Scientist: How does a nanobody grip a site where oily side chains lie among acidic ones, along an exposed strand and a neighbouring helix? That is the surface presented by this anti-sigma factor antagonist from Geodermatophilaceae.

The target sequence is: MTAAPVPDLVSIDVTGSTATGVLLTVRGEVDSSTAPQLREVLDTAFADGVPTLTIDLDAVTFLDSAGLCVLASAHRRATEAGVALRVLASSRAVVRPLQITGLYDLLAVEQPSSGAGVGAA

The starting nanobody is: QVQLQESGGGLVQAGGSLRLSCATSTHTFSLITMAWFRQAPGKEREFVAVLLGAGGRTDYANSVKNRFTISRDNAKNTVYLQMNSLKPEDTAVYYCAASRIYRLLRRPEDYDNWGQGTQVTVSS

The predicted pose of the binder on its target:
């Protein structure tokens, strides 16, 4: 028998309500191996017709082109569906790829208010 | 608060079938992770089956694989456990559980919302 699968490199915590808005708290690495999990959750939220969808990326430690594609697609889908999309990020691992690709401004990325979300230099 | 209520338990002869239901009160039903656990007298609560909210992926305890099927009906906010080819060792109180974490979670401590349980008794 093969070895047990490795632990997921990403976790997604779903909170809120389809009536008031859903918050997705993403932790870990978003790359080609994990981005499909984020896409599945986003697809379900859009199909449920939520009024507001917040993606909190502040605990994400790595974001590559696969993750950026998922976020770009989410922007297009939210615009088409009239869903208020918010993206939260303050870490360099997420903010820099978003700035380089132009998605930072397109998504109107916000820093999380208050709390322990201290940016790293 | 997610409220969970199981139903459909009862007495059945070995080799028979039973379907358990778990009604939920959440507005995010399609996005939450749902699971079934069971507890036989004198034993700890053990994992039976889990169903992810998004994508519909499932996992099963080896002892029930190919005999039990977890599923859901989003229109009714209900998760099901279809139990076929029942054996006396399947006798237990069956519990429905929910978690907001998108992962195939197998431990009871990974779940923060539980139903009160429904008794399943399989006679030989």
């Amino acid at each position: 028998m093969t070895a047990a699968p490795v632990p997921d490199l990403v976790s997604i915590d779903v909170t809120g309500s389809t009536a008031t808005g859903v918050l997705l708290t993403v932790r870990g690495e978003v790359d080609s191996s994990t981005a499909p999990q984020l896409r599945e959750v986003l697809d379900t939220a859009f199909a449920d017709g939520v009024p507001t969808l917040t993606i909190d990326l502040d605990a994400v430690t790595f974001l590559d082109s696969a993750g950026l594609c998922v976020l770009a697609s989410a922007h297009r889908r939210a615009t088409e569906a009239g869903v208020a999309l918010r993206v939260l990020a303050s870490s360099r691992a997420v903010v820099r790829p978003l700035q380089i690709t132009g998605l930072y401004d397109l998504l109107a990325v916000e820093q999380p208010s208050s709390g322990a979300g201290v940016g790293a230099a | 608060q997610v409220q969970l209520q199981e139903s459909g338990g009862g007495l059945v002869q070995a080799g028979g079938s039973l379907r358990l239901s778990c009604a939920t009160s959440t507005h995010t039903f399609s996005l939450i992770t749902m699971a079934w656990f069971r507890q036989a007298p004198g034993k700890e609560r053990e994992f039976v089956a889990v169903l992810l909210g998004a994508g519909g992926r499932t996992d099963y305890a080896n002892s029930v694989k190919n005999r039990f099927t977890i599923s859901r009906d989003n229109a009714k906010n209900t998760v099901y456990l279809q139990m076929n080819s029942l054996k006396p060792e399947d006798t237990a109180v069956y519990y429905c559980a929910a978690s907001r974490i998108y992962r195939l979670l197998r431990r009871p401590e990974d779940y923060d919302n539980w139903g009160q349980g429904t008794q399943v008794t399989v006679s030989s």

Colleague: Every structure and binding outcome here is computed, not measured. Numbering runs sequentially along each chain, without an antibody scheme. The target's strand spans V10 to T15, and its helix supplies Q37, E40, V41, T44, A45 and D48. All swaps are in the binder, each made on the baseline, meaning the best design so far.

Scientist: Take H27Q in CDR1. The histidine rests against target S17 and makes a backbone hydrogen bond to target T18. What is the expected outcome?

Colleague: Binding is likely comparable to the baseline, so H27 stays. Glutamine keeps the T18 bond and hydrogen-bonds to S17, apparently an even trade on this polar loop.

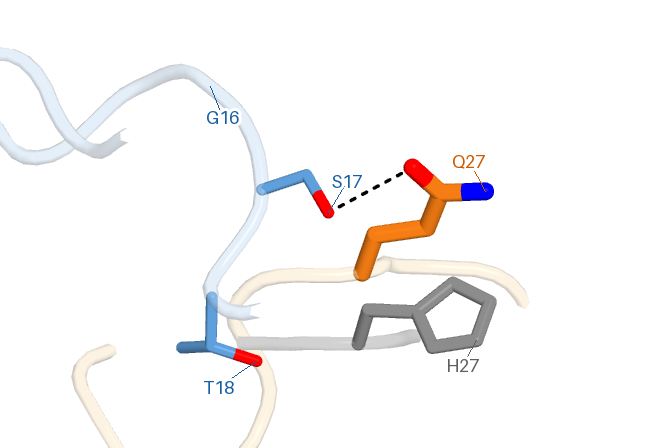
H27Q beside target G16, S17 and T18, with the old side chain gray, the new one orange and target residues blue, as in all close-ups. Here and below, any dashes link polar atoms that lie close in one sampled model; some don't hold up in repeat predictions, and the text doesn't count them.

Scientist: In CDR3, I101 only grazes target I12. Y102 pairs backbones with I12, touches it along with target Q37 and V41, and hydrogen-bonds to target E40. Would I101W with Y102W hurt?

Colleague: No, likely no real effect, and neither is kept. W101 reaches target A4, P5, I12 and D13. W102 keeps the backbone pairing and E40 bond, adds a backbone bond to Q37, and lies against E40, V41 and T44. More contact does not necessarily improve the prediction.

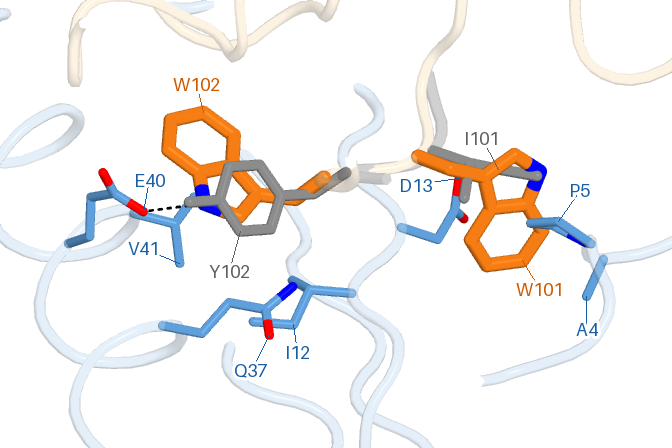
I101W and Y102W with target A4, P5, I12, D13, Q37, E40 and V41.

Scientist: L31 in CDR1 nestles among target V14, V22 and T44. Does L31T sacrifice binding strength?

Colleague: Yes, a great deal of predicted strength, and no reliable binding arrangement emerges. Threonine is shorter and more polar, so it probably cannot fill this largely hydrophobic patch between strand and helix.

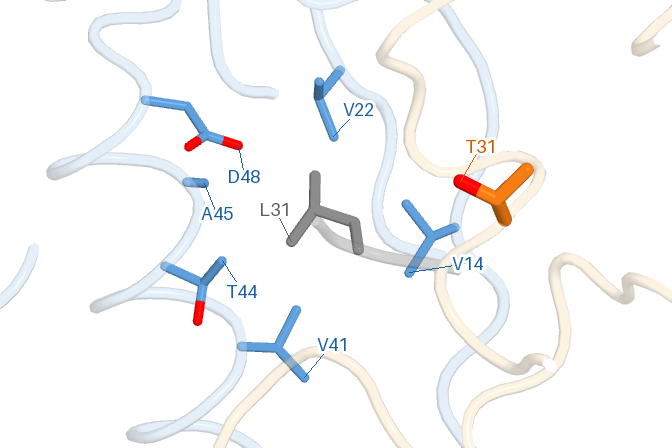
L31T, with the variant laid onto the earlier design's pose, near target V14, V22, V41, T44, A45 and D48.

Scientist: Binder S30 hydrogen-bonds to target D48. Binder R100 lies against target D13, forms a salt bridge with it, and pairs backbones with target V14. What is expected from S30R with R100F?

Colleague: Binding is likely impaired. R30 touches target T44 and forms a salt bridge with D48, while F100 keeps the V14 pairing and leans on that valine but loses D13. That loss may outweigh the new bridge, though the swaps cannot be judged separately.

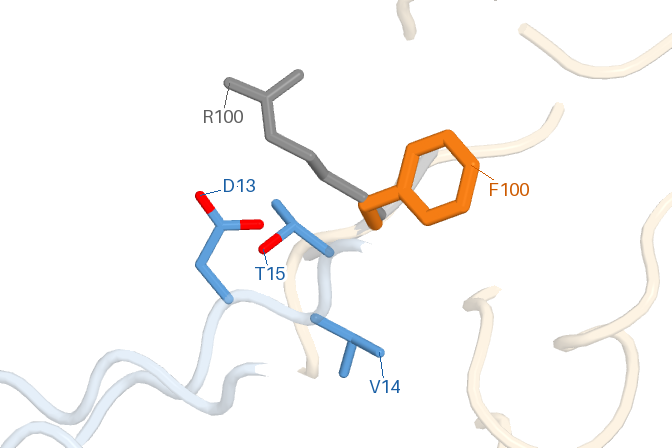
R100F beside target D13, V14 and T15.

Scientist: Would R100D alone hurt, replacing that partner of target D13 with an acid?

Colleague: Yes, it's predicted to hurt badly, leaving the docking uncertain. Aspartate would put a negative charge beside D13, so repulsion is a plausible cause.

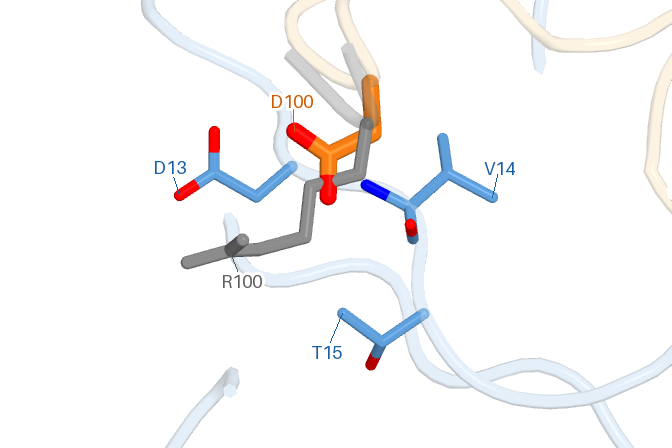
R100D beside target D13, V14 and T15.

Scientist: Does R100W, at the same spot on the target's strand, sacrifice strength?

Colleague: Yes, modelled strength falls steeply, without a dependable pose. Tryptophan adds no negative charge, but its rigid bulk may crowd the backbone pairing while offering D13 little.

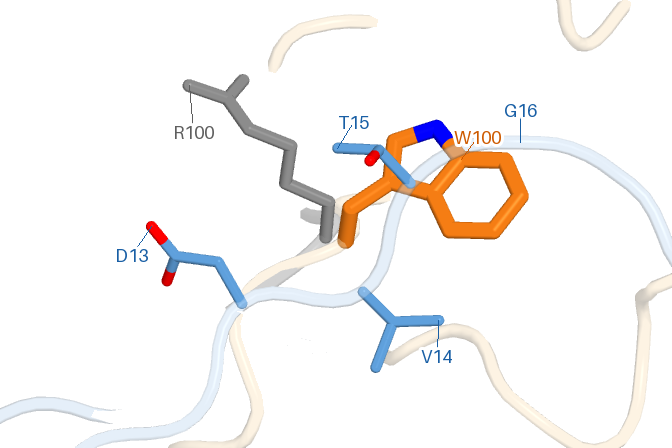
R100W with target D13, V14, T15 and G16.

Scientist: A54 in CDR2 sits against target E40 and V41, and binder Y102 spans the target's strand and helix. What is the forecast for A54L with Y102N?

Colleague: Binding is likely much impaired, and the complex cannot be placed with confidence. Leucine could crowd the helix, or asparagine could leave bare the surface that the aromatic ring covered. Either or both might be responsible.

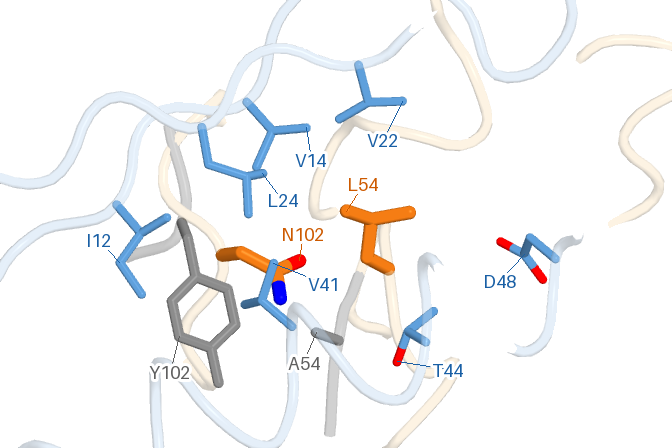
A54L and Y102N with target I12, V14, V22, L24, V41, T44 and D48.

Scientist: Would L31P hurt, given the leucine's contacts with target V14, V22 and T44?

Colleague: Yes, it's predicted to hurt, and no trustworthy pose results. Proline is nonpolar, but it lacks leucine's reach and restricts the backbone, suggesting that shape matters here as well as oiliness.

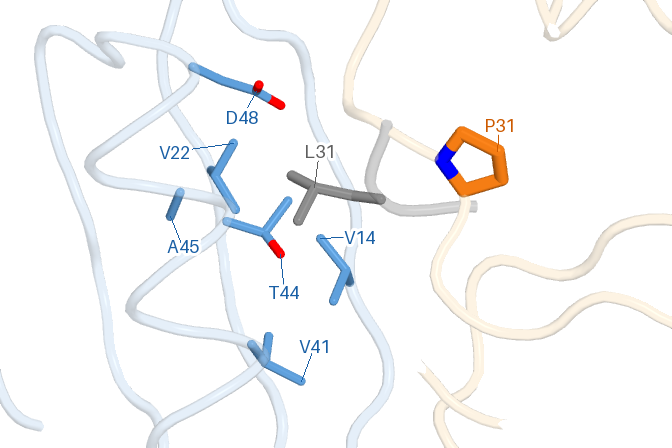
L31P near target V14, V22, V41, T44, A45 and D48.

Scientist: Binder I101 makes only glancing contact with target I12. Does I101G sacrifice strength?

Colleague: Yes, predicted strength drops. Glycine still brushes target I12 and D13, so the contacts explain little. It may loosen CDR3 just where the neighbouring residues pair with the strand.

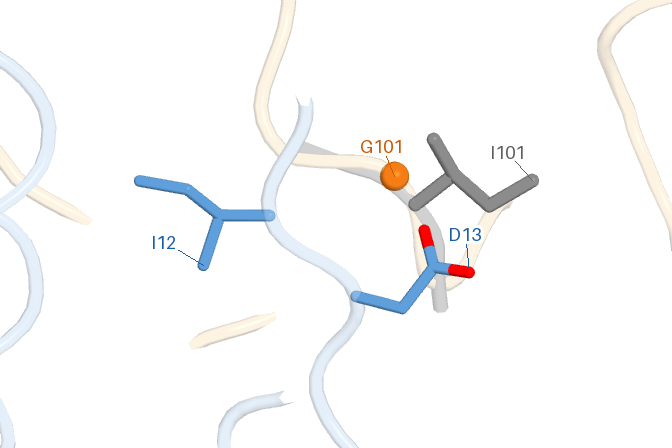
I101G beside target I12 and D13.

Scientist: What is expected from Y102W by itself? The tyrosine touches target I12, Q37 and V41 and hydrogen-bonds to E40.

Colleague: Binding is likely improved, and this variant becomes the baseline. W102 retains the I12 backbone pairing and E40 bond, and its broader ring covers target E40, V41 and T44. Binder H27 gains a backbone pairing with target T18, and binder R103 bonds to the backbone of target V10, though R100 no longer lies against D13. Tryptophan probably suits this helix face by combining nonpolar area with a hydrogen-bond donor. The earlier pairing with I101W seems to have masked that benefit.

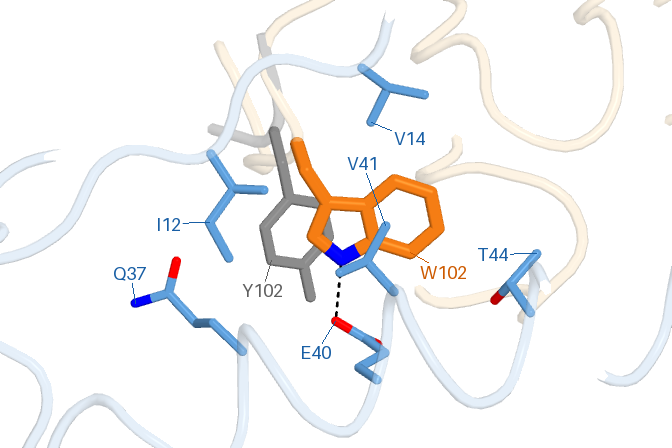
Y102W with target I12, V14, Q37, E40, V41 and T44.

Scientist: On this baseline, binder L31 touches target V14, V22, T44 and A45. Would L31T hurt here?

Colleague: Yes, it's predicted to hurt. Threonine holds no consistent contact with the target, which supports the idea that this patch needs a longer hydrophobic side chain.

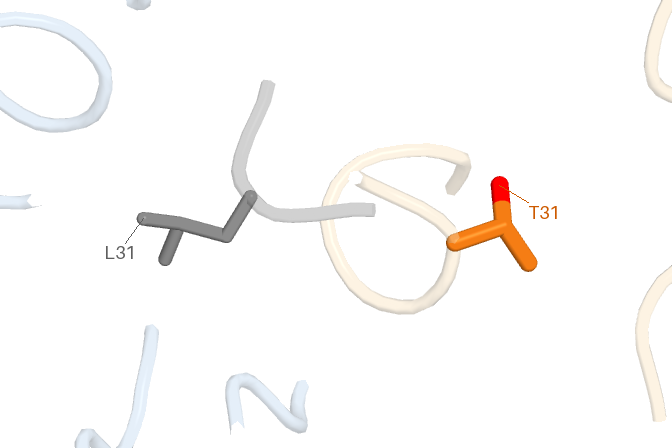
L31T, with the old binder laid onto the new pose and no target residue close enough to be drawn.

Scientist: Binder A54 now just skims target T44. R103 in CDR3 lies against target D8, forms a salt bridge with it, and bonds to the V10 backbone. Does A54F with R103V sacrifice strength?

Colleague: Yes, computed strength falls sharply, with no convincing docking. Valine can make neither of arginine's polar links, and phenylalanine may be too large beside the helix. The blame cannot be divided.

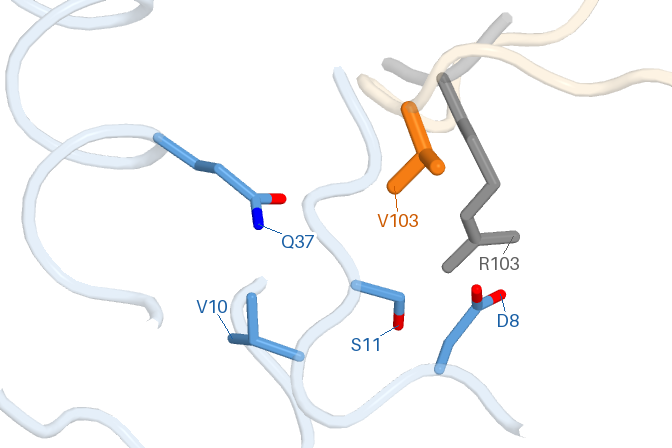
R103V with target D8, V10, S11 and Q37.

Scientist: What is the prediction for W102E, replacing the ring that covers target E40, V41 and T44?

Colleague: Binding is likely impaired. Glutamate keeps the I12 backbone pairing, but its only side-chain contact is target V41. Binder A54 settles against E40 and V41, while the H27 backbone pairing with T18 and the R103 bond to V10 disappear. Lost coverage and an acid near target E40 probably both contribute.

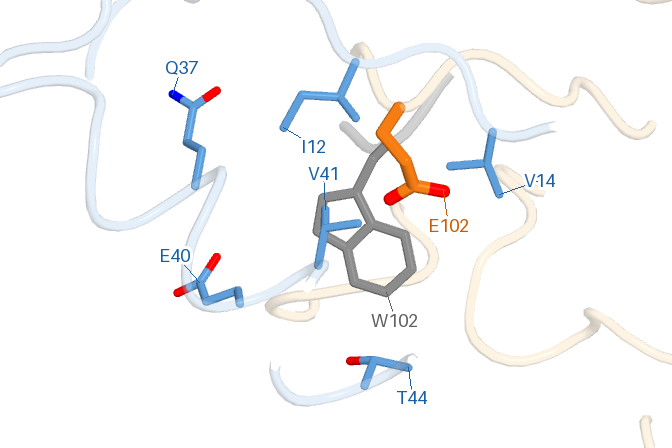
W102E with target I12, V14, Q37, E40, V41 and T44.

Scientist: G55 in CDR2 has only a faint contact with target T44. Would G55A hurt?

Colleague: No, it should help, according to the prediction, and it joins W102 in the baseline. The added methyl rests against target E40, and binder W102 gains a backbone hydrogen bond to target Q37. Alanine may fill a small gap and steady the loop.

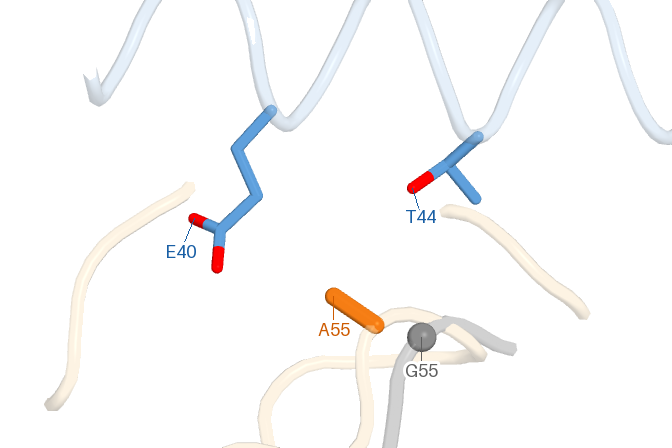
G55A beside target E40 and T44.

Scientist: L52 in CDR2 hardly meets target E40, and binder R103 now simply rests against target D8. Does L52Y with R103M sacrifice strength?

Colleague: Yes, the predicted loss is large, and the pose is unresolved. Methionine removes a positive charge near D8, while tyrosine may disturb CDR2's seating. Neither effect is isolated.

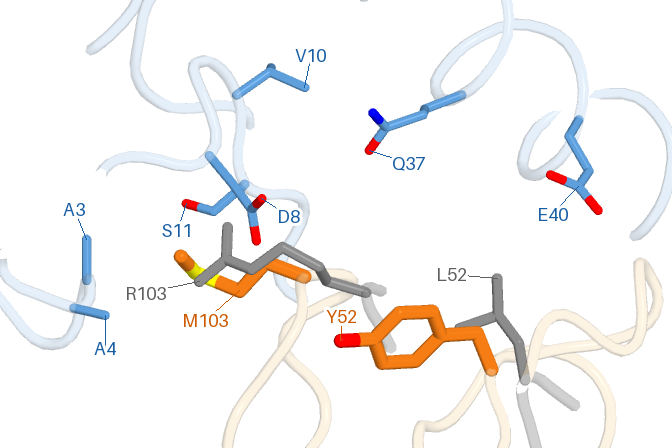
L52Y and R103M with target A3, A4, D8, V10, S11, Q37 and E40.

Scientist: What is expected from L52Q alone, given that leucine's marginal contact with target E40?

Colleague: Binding is likely much impaired. Glutamine grazes E40 too, and binder W102 loses its contact with target T44. That hardly explains so large a drop. Perhaps leucine supports the binding loops from within the nanobody.

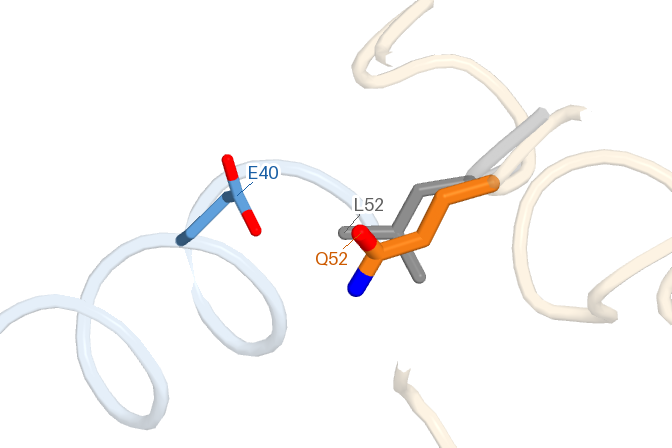
L52Q beside target E40.

Scientist: R57 in CDR2 lies along target E40 and forms a salt bridge with it, while binder L52 just brushes it. Would L52E with R57L hurt?

Colleague: Yes, it's predicted to hurt severely, and no credible pose remains. The pair removes a positive partner of E40 and adds a negative charge nearby. Losing leucine at 52 could also be enough, as L52Q suggests.

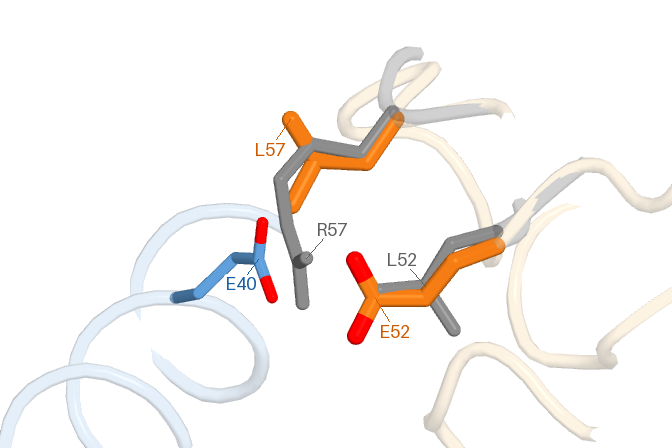
L52E and R57L near target E40, with the variant laid onto the earlier design's pose.

Scientist: On this baseline, binder R100 pairs backbones with target V14 and touches target T15. D112, also in CDR3, has no lasting target contact. Does R100S with D112A sacrifice strength?

Colleague: No, predicted strength improves, and both swaps are kept. S100 preserves the V14 pairing and hydrogen-bonds to target D13, and binder I101 now rests against D13 too. A112 remains out of steady contact. A small neutral donor may suit the strand better than the acid or aromatic rings did, and removing D112's charge might help near an acidic target. Neither swap can take sole credit.

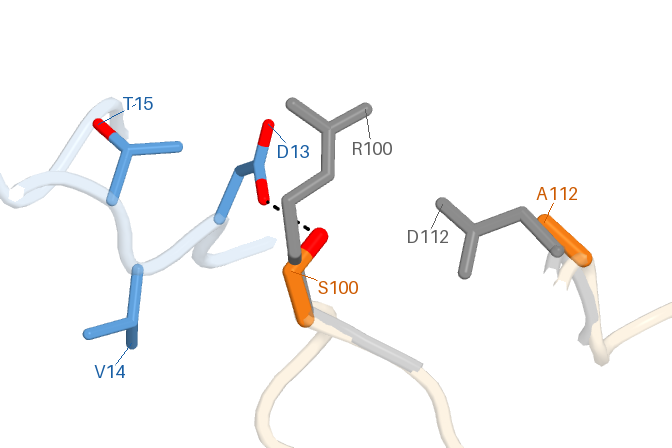
R100S and D112A with target D13, V14 and T15.

Scientist: Which design comes out best overall?

Colleague: That last variant, carrying G55A, R100S, Y102W and D112A. It is predicted to bind far better than the starting nanobody, with a confidently modelled interface.

Its sequence is: QVQLQESGGGLVQAGGSLRLSCATSTHTFSLITMAWFRQAPGKEREFVAVLLGAAGRTDYANSVKNRFTISRDNAKNTVYLQMNSLKPEDTAVYYCAASSIWRLLRRPEDYANWGQGTQVTVSS

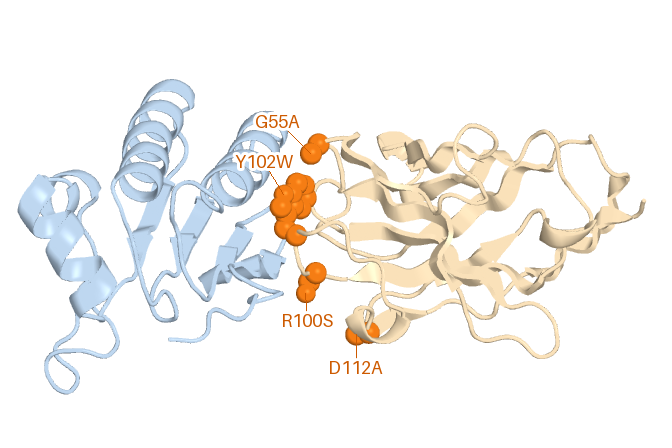
The whole final complex, with the target pale blue, the binder pale orange and side chains that differ from the start as orange spheres.

Scientist: So what does this target want from a binder?

Colleague: The predictions favor a CDR3 that pairs with the strand, through the backbones of binder positions 100 and 102 against target V14 and I12. They favor tryptophan at 102 to cover the helix at E40, V41 and T44, and leucine at 31 to fill the patch formed by target V14, V22, T44 and A45. Alanine at 55 adds a close fit against E40.

Around that core, the best model meets the target's acids with donors or positive charges: binder S30 with D48, R57 with E40, S100 with D13 and R103 with D8. The individual worth of these links is less certain, since those swaps came in pairs. Binder position 27 accepts histidine or glutamine.

The predictions argue against acids at 100 or 102, tryptophan at 100, threonine or proline at 31, and glycine at 101. Larger residues at 54 are suspect, though tried only alongside other swaps. They also favor leaving L52 in place, however little of the target it touches.